Student: What surface does the binder cover on this target, the flavin reductase from Streptomyces?

Tutor: It covers a patch of beta strands and adjoining loops, where alanine, valine, leucine and proline lie beside charged side chains. The binder, an 86-residue miniprotein, lays two helices across it. All structures and changes in binding discussed here come from computational prediction, not from laboratory measurement.

Student: The target sequence is: MTVHTDTDAPPLTAEAFRSVFRHHAAGVAVVTAHAGRPAGFTATSLSSVAAAPPTLSFSMSTASSSWPVFREASHVGVHILAESQRDLAATFAAGGPDRFAAPTRWRRGPHGVPVLDGVLAWLVCRVEAAVPAGEHRLIVARALTVEPPSGGRPLLYHDRAYARLSEG

The starting binder is: HLSELERAELTLAETRRVAKQTRRRFNAREKELEAALAAASASGSGAEAAEIALRLENLRKRKSIVMDIFDKNILKWEQKIEKLQQ

Computed backbone of the complex, before any changes:
Amino acid sequence: MTVHTDTDAPPLTAEAFRSVFRHHAAGVAVVTAHAGRPAGFTATSLSSVAAAPPTLSFSMSTASSSWPVFREASHVGVHILAESQRDLAATFAAGGPDRFAAPTRWRRGPHGVPVLDGVLAWLVCRVEAAVPAGEHRLIVARALTVEPPSGGRPLLYHDRAYARLSEG
Amino acid sequence: HLSELERAELTLAETRRVAKQTRRRFNAREKELEAALAAASASGSGAEAAEIALRLENLRKRKSIVMDIFDKNILKWEQKIEKLQQ
């Protein structure tokens, strides 16, 4: 066990921190909810917390235009995007007009949760907690319903850009 | 405009409040299932009692996972506040 004190070290710069995380590839998900209206956003913070019981987490900003919906929603949809769905990911990452208008293809799924067409896989989850983290919330949710992947490849996010797995 | 210490103190206070509310929700459901288990056991319904016991076990696992996340975050903010006060 190494003993170390933070008070003697120079603070890590934001640039140095970002440089390290540029190398951390992440899967791209879209999280959806409905409370009065559909809402959704593109997330790269999705994590599996436990398999039994099936539990996941994701982060969101309370400043997001989607937060009023997610704050009230009891269920969320979690969509693992396929490599061909960069435009869908961009739609849910951008501010602006209704993300659920054409050409976005979606339907109401279990518990009224918006489910997006053509994704690699999706889950409908019950929200268990929204853990405060400053201006963010860590949403912890239990998976209830799953549509497992049919064999596609995931959309990735790496080095500030959308990417895909190489053929190898 | 809040200082870094003030923001951390507000986050800790909010996290503690939400954790308490969440624990109360789990505890209330746990009491409901415990009462149902006692009733099924008293009536001699062994299959029903076994089913309720499994539901209670699953609820306790969910509570443990969720509350551990809260506990770890509370400790993180307590430590940050302690460092900021040095």

Each substitution is made in the binder, on the running best. Trial 1 combines E14->Y in helix 1 with W77->V in helix 2. What happens?

Tutor: E14 rests against target P132 and forms a salt bridge with target R137, while W77 lies on target A133. Predicted affinity is lower. The variant cannot be placed reliably, so its contacts are unknown. Losing either the charge or the large ring could be responsible.

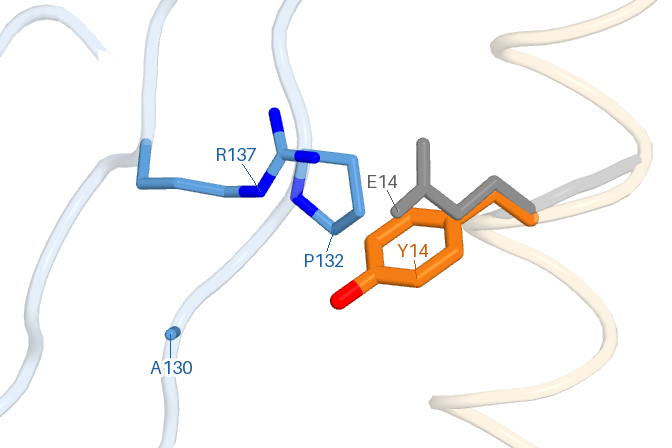
E14->Y is shown near target A130, P132 and R137, with the variant laid onto the earlier pose, the old side chain gray, the new one orange and target residues blue. Each close-up shows one of several predicted models, with close polar atoms joined by dashes; the description keeps to bonds found in a majority of the models.

Student: Trial 2 makes R62->K and N73->M, both in helix 2. How does that go?

Tutor: R62 touches target P53 and R142 and pairs with E128, though it sits near the like charges of target R126 and R142. N73 touches target V131. The modelled interface deteriorates, leaving no dependable pose, and I cannot separate the two effects.

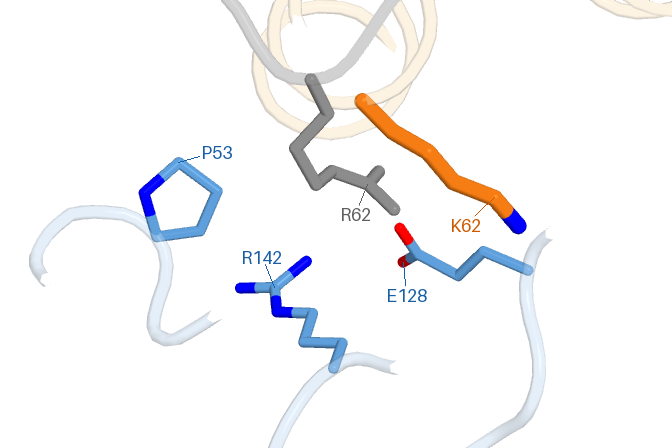
R62->K is shown with target P53, E128 and R142.

Student: What about F70->M alone, in trial 3?

Tutor: The ring of F70, in helix 2, sits against target A129 and V131. With methionine, predicted affinity is lower and the binder's placement is uncertain. Perhaps this starting interface depends on a rigid ring there.

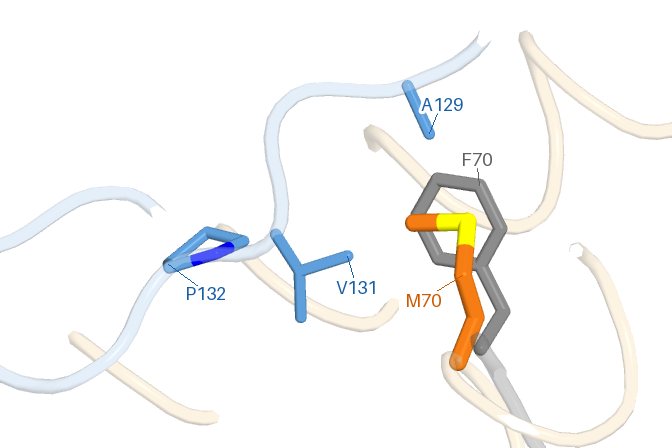
F70->M is shown with target A129, V131 and P132.

Student: Trial 4 is V66->F. What does that do?

Tutor: V66, a helical turn away, contacts target E128. The modelled interface deteriorates, and no trustworthy pose emerges. A bulky nonpolar ring may fit poorly beside that glutamate.

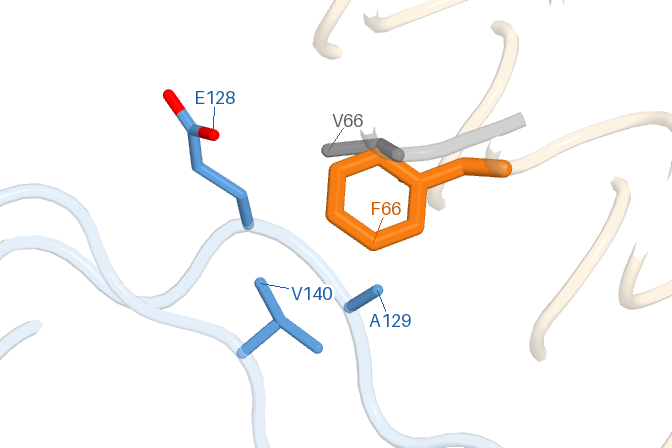
V66->F is shown with target E128, A129 and V140.

Student: And trial 5, with I65->Y and I69->A?

Tutor: These helix 2 isoleucines meet target P53 and V140, respectively. Predicted affinity is lower, with a pose too uncertain to read. Tyrosine might crowd the proline, or alanine might leave a gap over the valine.

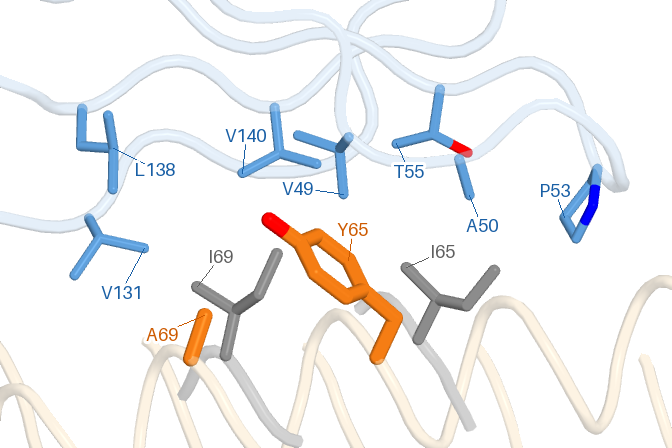
I65->Y and I69->A are shown with target V49, A50, P53, T55, V131, L138 and V140.

Student: Trial 6 pairs E14->K with I65->A. What follows?

Tutor: E14 has its contacts with target P132 and R137, and I65 leans on target P53. The modelled interface deteriorates, and the new contacts cannot be assigned. Lysine would put a positive charge near R137 and alanine would shrink a nonpolar contact, so either could contribute.

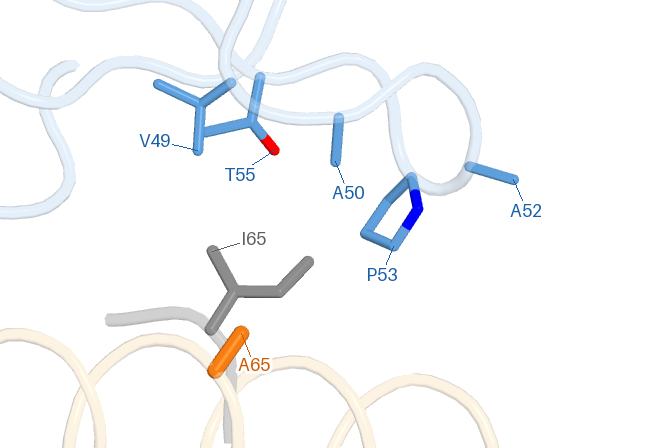
I65->A is shown with target V49, A50, A52, P53 and T55, with the variant laid onto the earlier pose.

Student: Trial 7 makes only E14->S. How does it fare?

Tutor: This replaces the glutamate that reaches target P132 and R137 with a short, neutral side chain. Predicted affinity is lower, again without a reliable pose. Since the substitution stands alone, it suggests that the glutamate's charge or reach matters, which also fits the tyrosine and lysine variants.

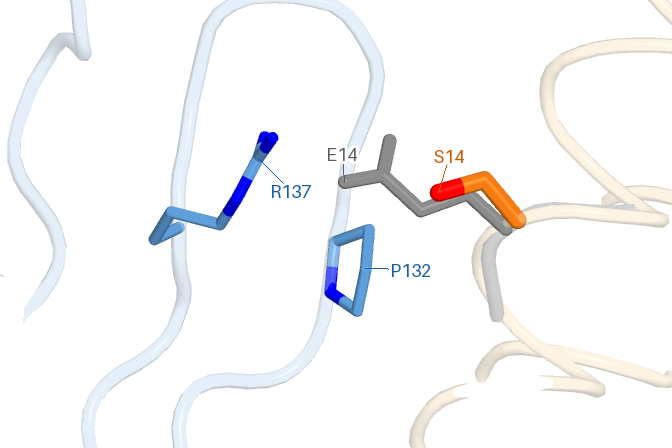
E14->S is shown with target P132 and R137, with the variant laid onto the earlier pose.

Student: So the starting binder is still the running best. What comes of N73->Y and W77->Y in trial 8?

Tutor: Beforehand, N73 touches target V131 and W77 covers target A133. The modelled interface improves, and both substitutions are carried forward. Y73 spreads over target V131, A133 and L138, whereas Y77 only grazes A133 and G134. A salt bridge from binder K83 to target D6 disappears. Broader nonpolar packing by Y73 is a plausible reason, but neither tyrosine is tested alone.

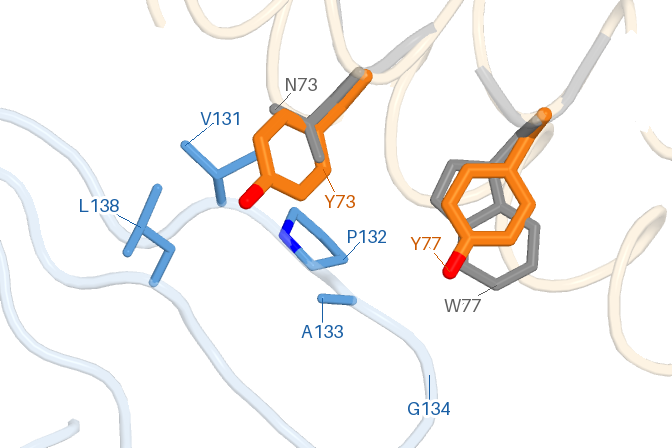
N73->Y and W77->Y are shown with target V131, P132, A133, G134 and L138.

Student: Trial 9 is R62->G. What is the result?

Tutor: R62 still contacts target P53 and R142 and bridges to E128, with its positive charge close to that of R142. Predicted affinity is higher, making this the running best. G62 hardly reaches P53, but binder F26 now lies against target E128, and binder R29 takes up a salt bridge to it. Binder Y77 also gains a hydrogen bond to the backbone of target P132. Removing the arginine may relieve repulsion and let helix 1 engage E128, whereas the earlier lysine keeps the charge.

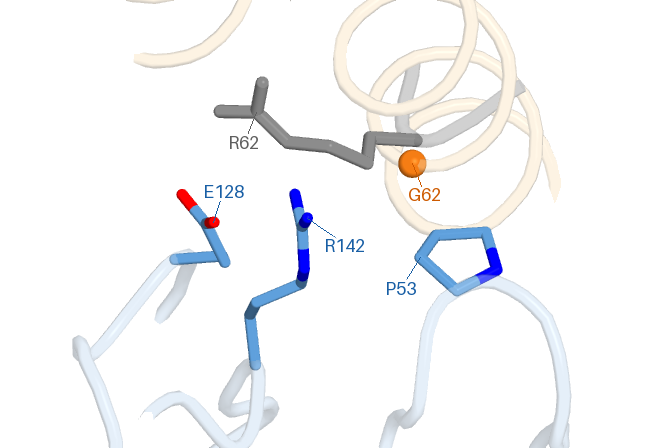
R62->G is shown with target P53, E128 and R142.

Student: Trial 10 changes helix 1 with T22->I and R29->D. What happens there?

Tutor: T22 brushes target E128 and A129. R29 pairs with E128 and lies against target R126 despite their like charges. Predicted affinity is far lower. I22 only skims E128, and D29 has no stable target contact. Binder F26 and V66 both lose their packing against E128. Binder Y73 gains packing on target A133, and Y77 moves its hydrogen bond from the backbone of target P132 to that of G134. Putting an acid in place of E128's positive partner probably hurts, although I22 may share the blame.

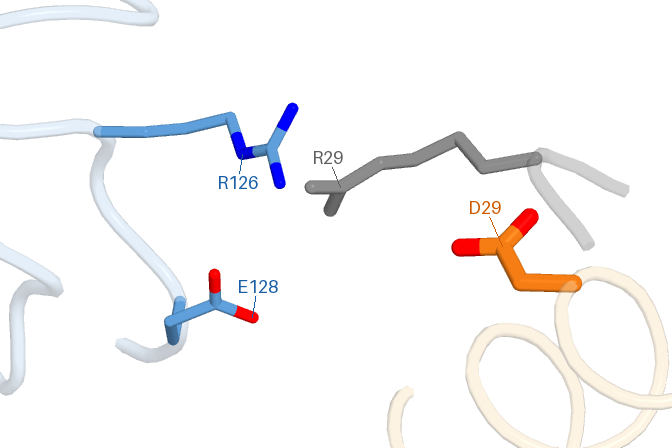
R29->D is shown with target R126 and E128.

Student: What does L59->V do in trial 11?

Tutor: L59, in helix 2, makes no lasting contact with the target. Predicted affinity is about the same, so leucine stays. Valine makes none either, which probably explains the indifference.

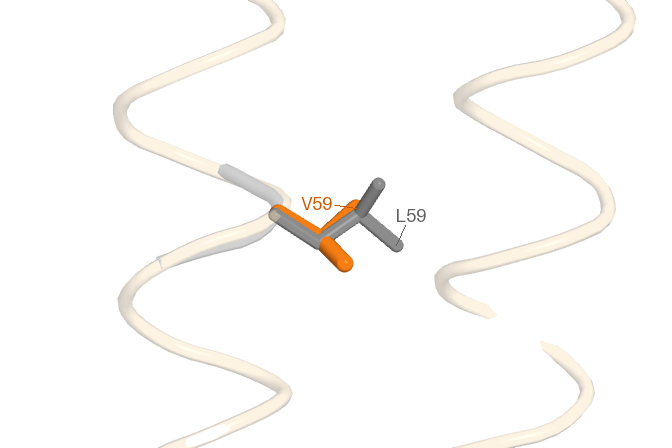
L59->V is shown with no target residue close enough to draw.

Student: Trial 12 applies F70->M to the current running best. How does it come out?

Tutor: F70 still sits on target A129 and V131. The modelled interface is essentially unchanged in quality, and phenylalanine is retained. M70 keeps only the V131 contact. Compared with trial 3, the substitutions adopted since may make the interface less dependent on this ring.

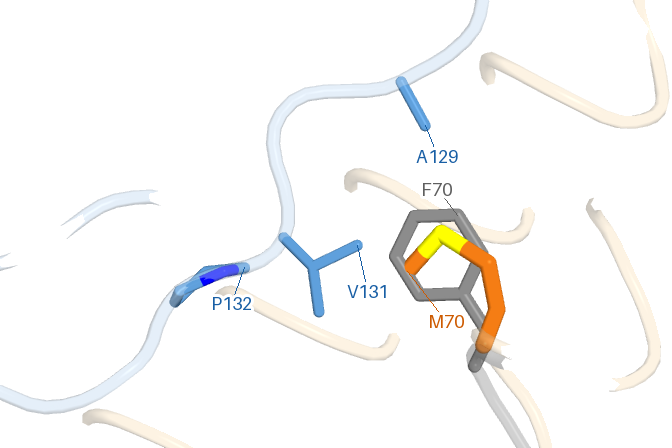
F70->M is shown beside target A129, V131 and P132.

Student: And I65->A by itself, in trial 13?

Tutor: I65 rests on target P53. The modelled interface deteriorates. A65 holds no consistent contact, and binder K61 loses its own contact with P53. The isoleucine seems to help seat this stretch of helix against the target loop.

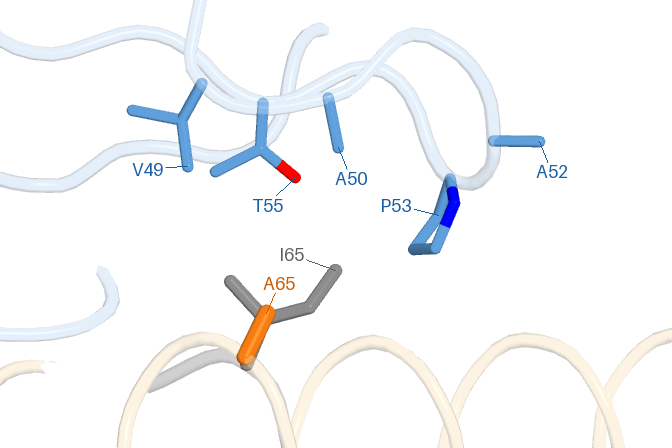
I65->A is shown with target V49, A50, A52, P53 and T55.

Student: Trial 14 is I69->F. What do the predictions say?

Tutor: I69 nestles against target V140. With phenylalanine, predicted affinity is lower, even though the ring reaches target V49 and L138 as well as V140. The contacts do not explain this result.

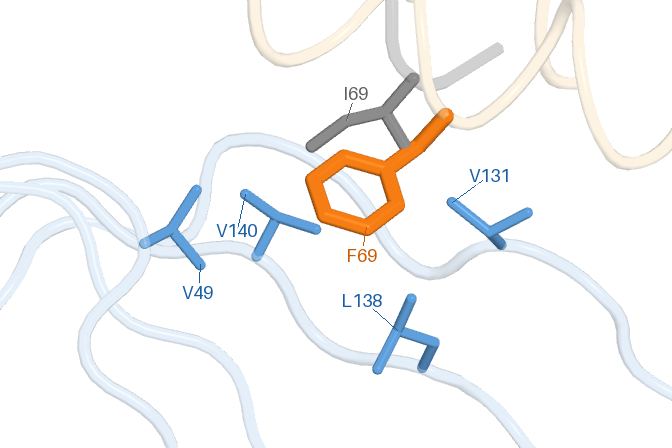
I69->F is shown with target V49, V131, L138 and V140.

Student: What about T15->L, in trial 15?

Tutor: T15, in helix 1, touches target P132. The modelled interface improves, and the substitution is kept. L15 stays on P132, joined by binder V18, while binder T11 and Y73 pick up packing against target A133. Y77 gives up its hydrogen bond to the P132 backbone. Leucine likely suits the nonpolar proline ring better than threonine does, and may settle the neighboring helical turns onto the target.

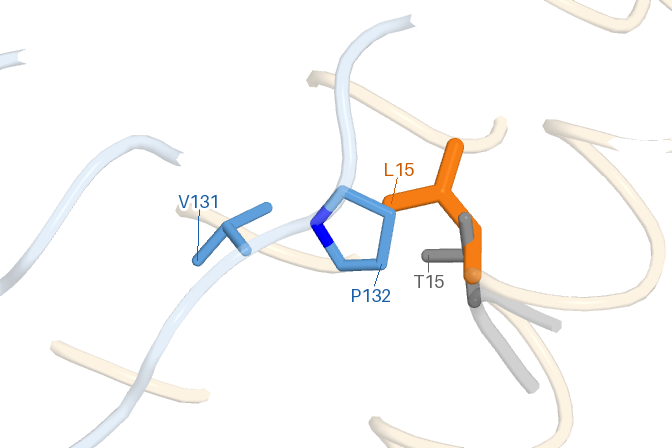
T15->L is shown with target V131 and P132.

Student: Which design is best overall?

Tutor: The one from trial 15, carrying T15->L, R62->G, N73->Y and W77->Y. Its predicted affinity is far higher than the starting binder's, and its interface is modelled with confidence. Its sequence is: HLSELERAELTLAELRRVAKQTRRRFNAREKELEAALAAASASGSGAEAAEIALRLENLRKGKSIVMDIFDKYILKYEQKIEKLQQ

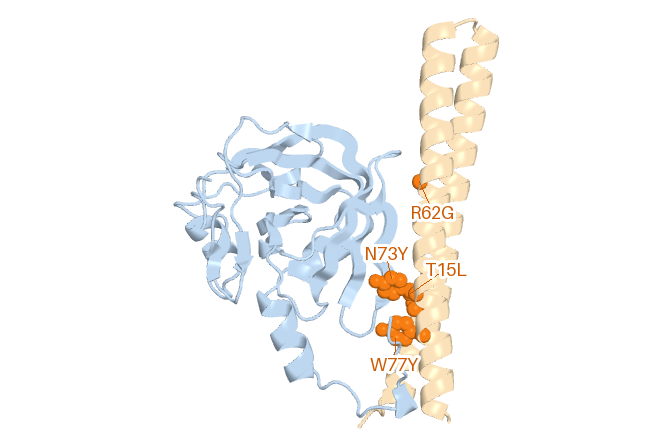
The whole final complex is shown with the target pale blue, the binder pale orange and side chains that differ from the start as orange spheres.

Student: What does this target want from a binder, then?

Tutor: The predictions favor nonpolar cover over target V131, P132, A133, L138 and V140. Helix 1 supplies it through T11, L15 and V18, and helix 2 through I69, F70, Y73 and Y77, the last also hydrogen bonding to the backbone of target G134. The tyrosines are supported only as a pair, and methionine is tolerated at binder position 70 only in the later background.

They also favor complementary charges, with binder E14 facing target R137 and binder R29 facing target E128, where binder F26 packs too. At binder position 62, near target R142, glycine is preferred to arginine. Isoleucine is worth keeping at 65, although in the final model it is binder K61 that packs against target P53.

They argue against removing the binder's acid at 14, shrinking 65 to alanine, placing phenylalanine at 66 or 69 and, probably, reversing the charge at 29.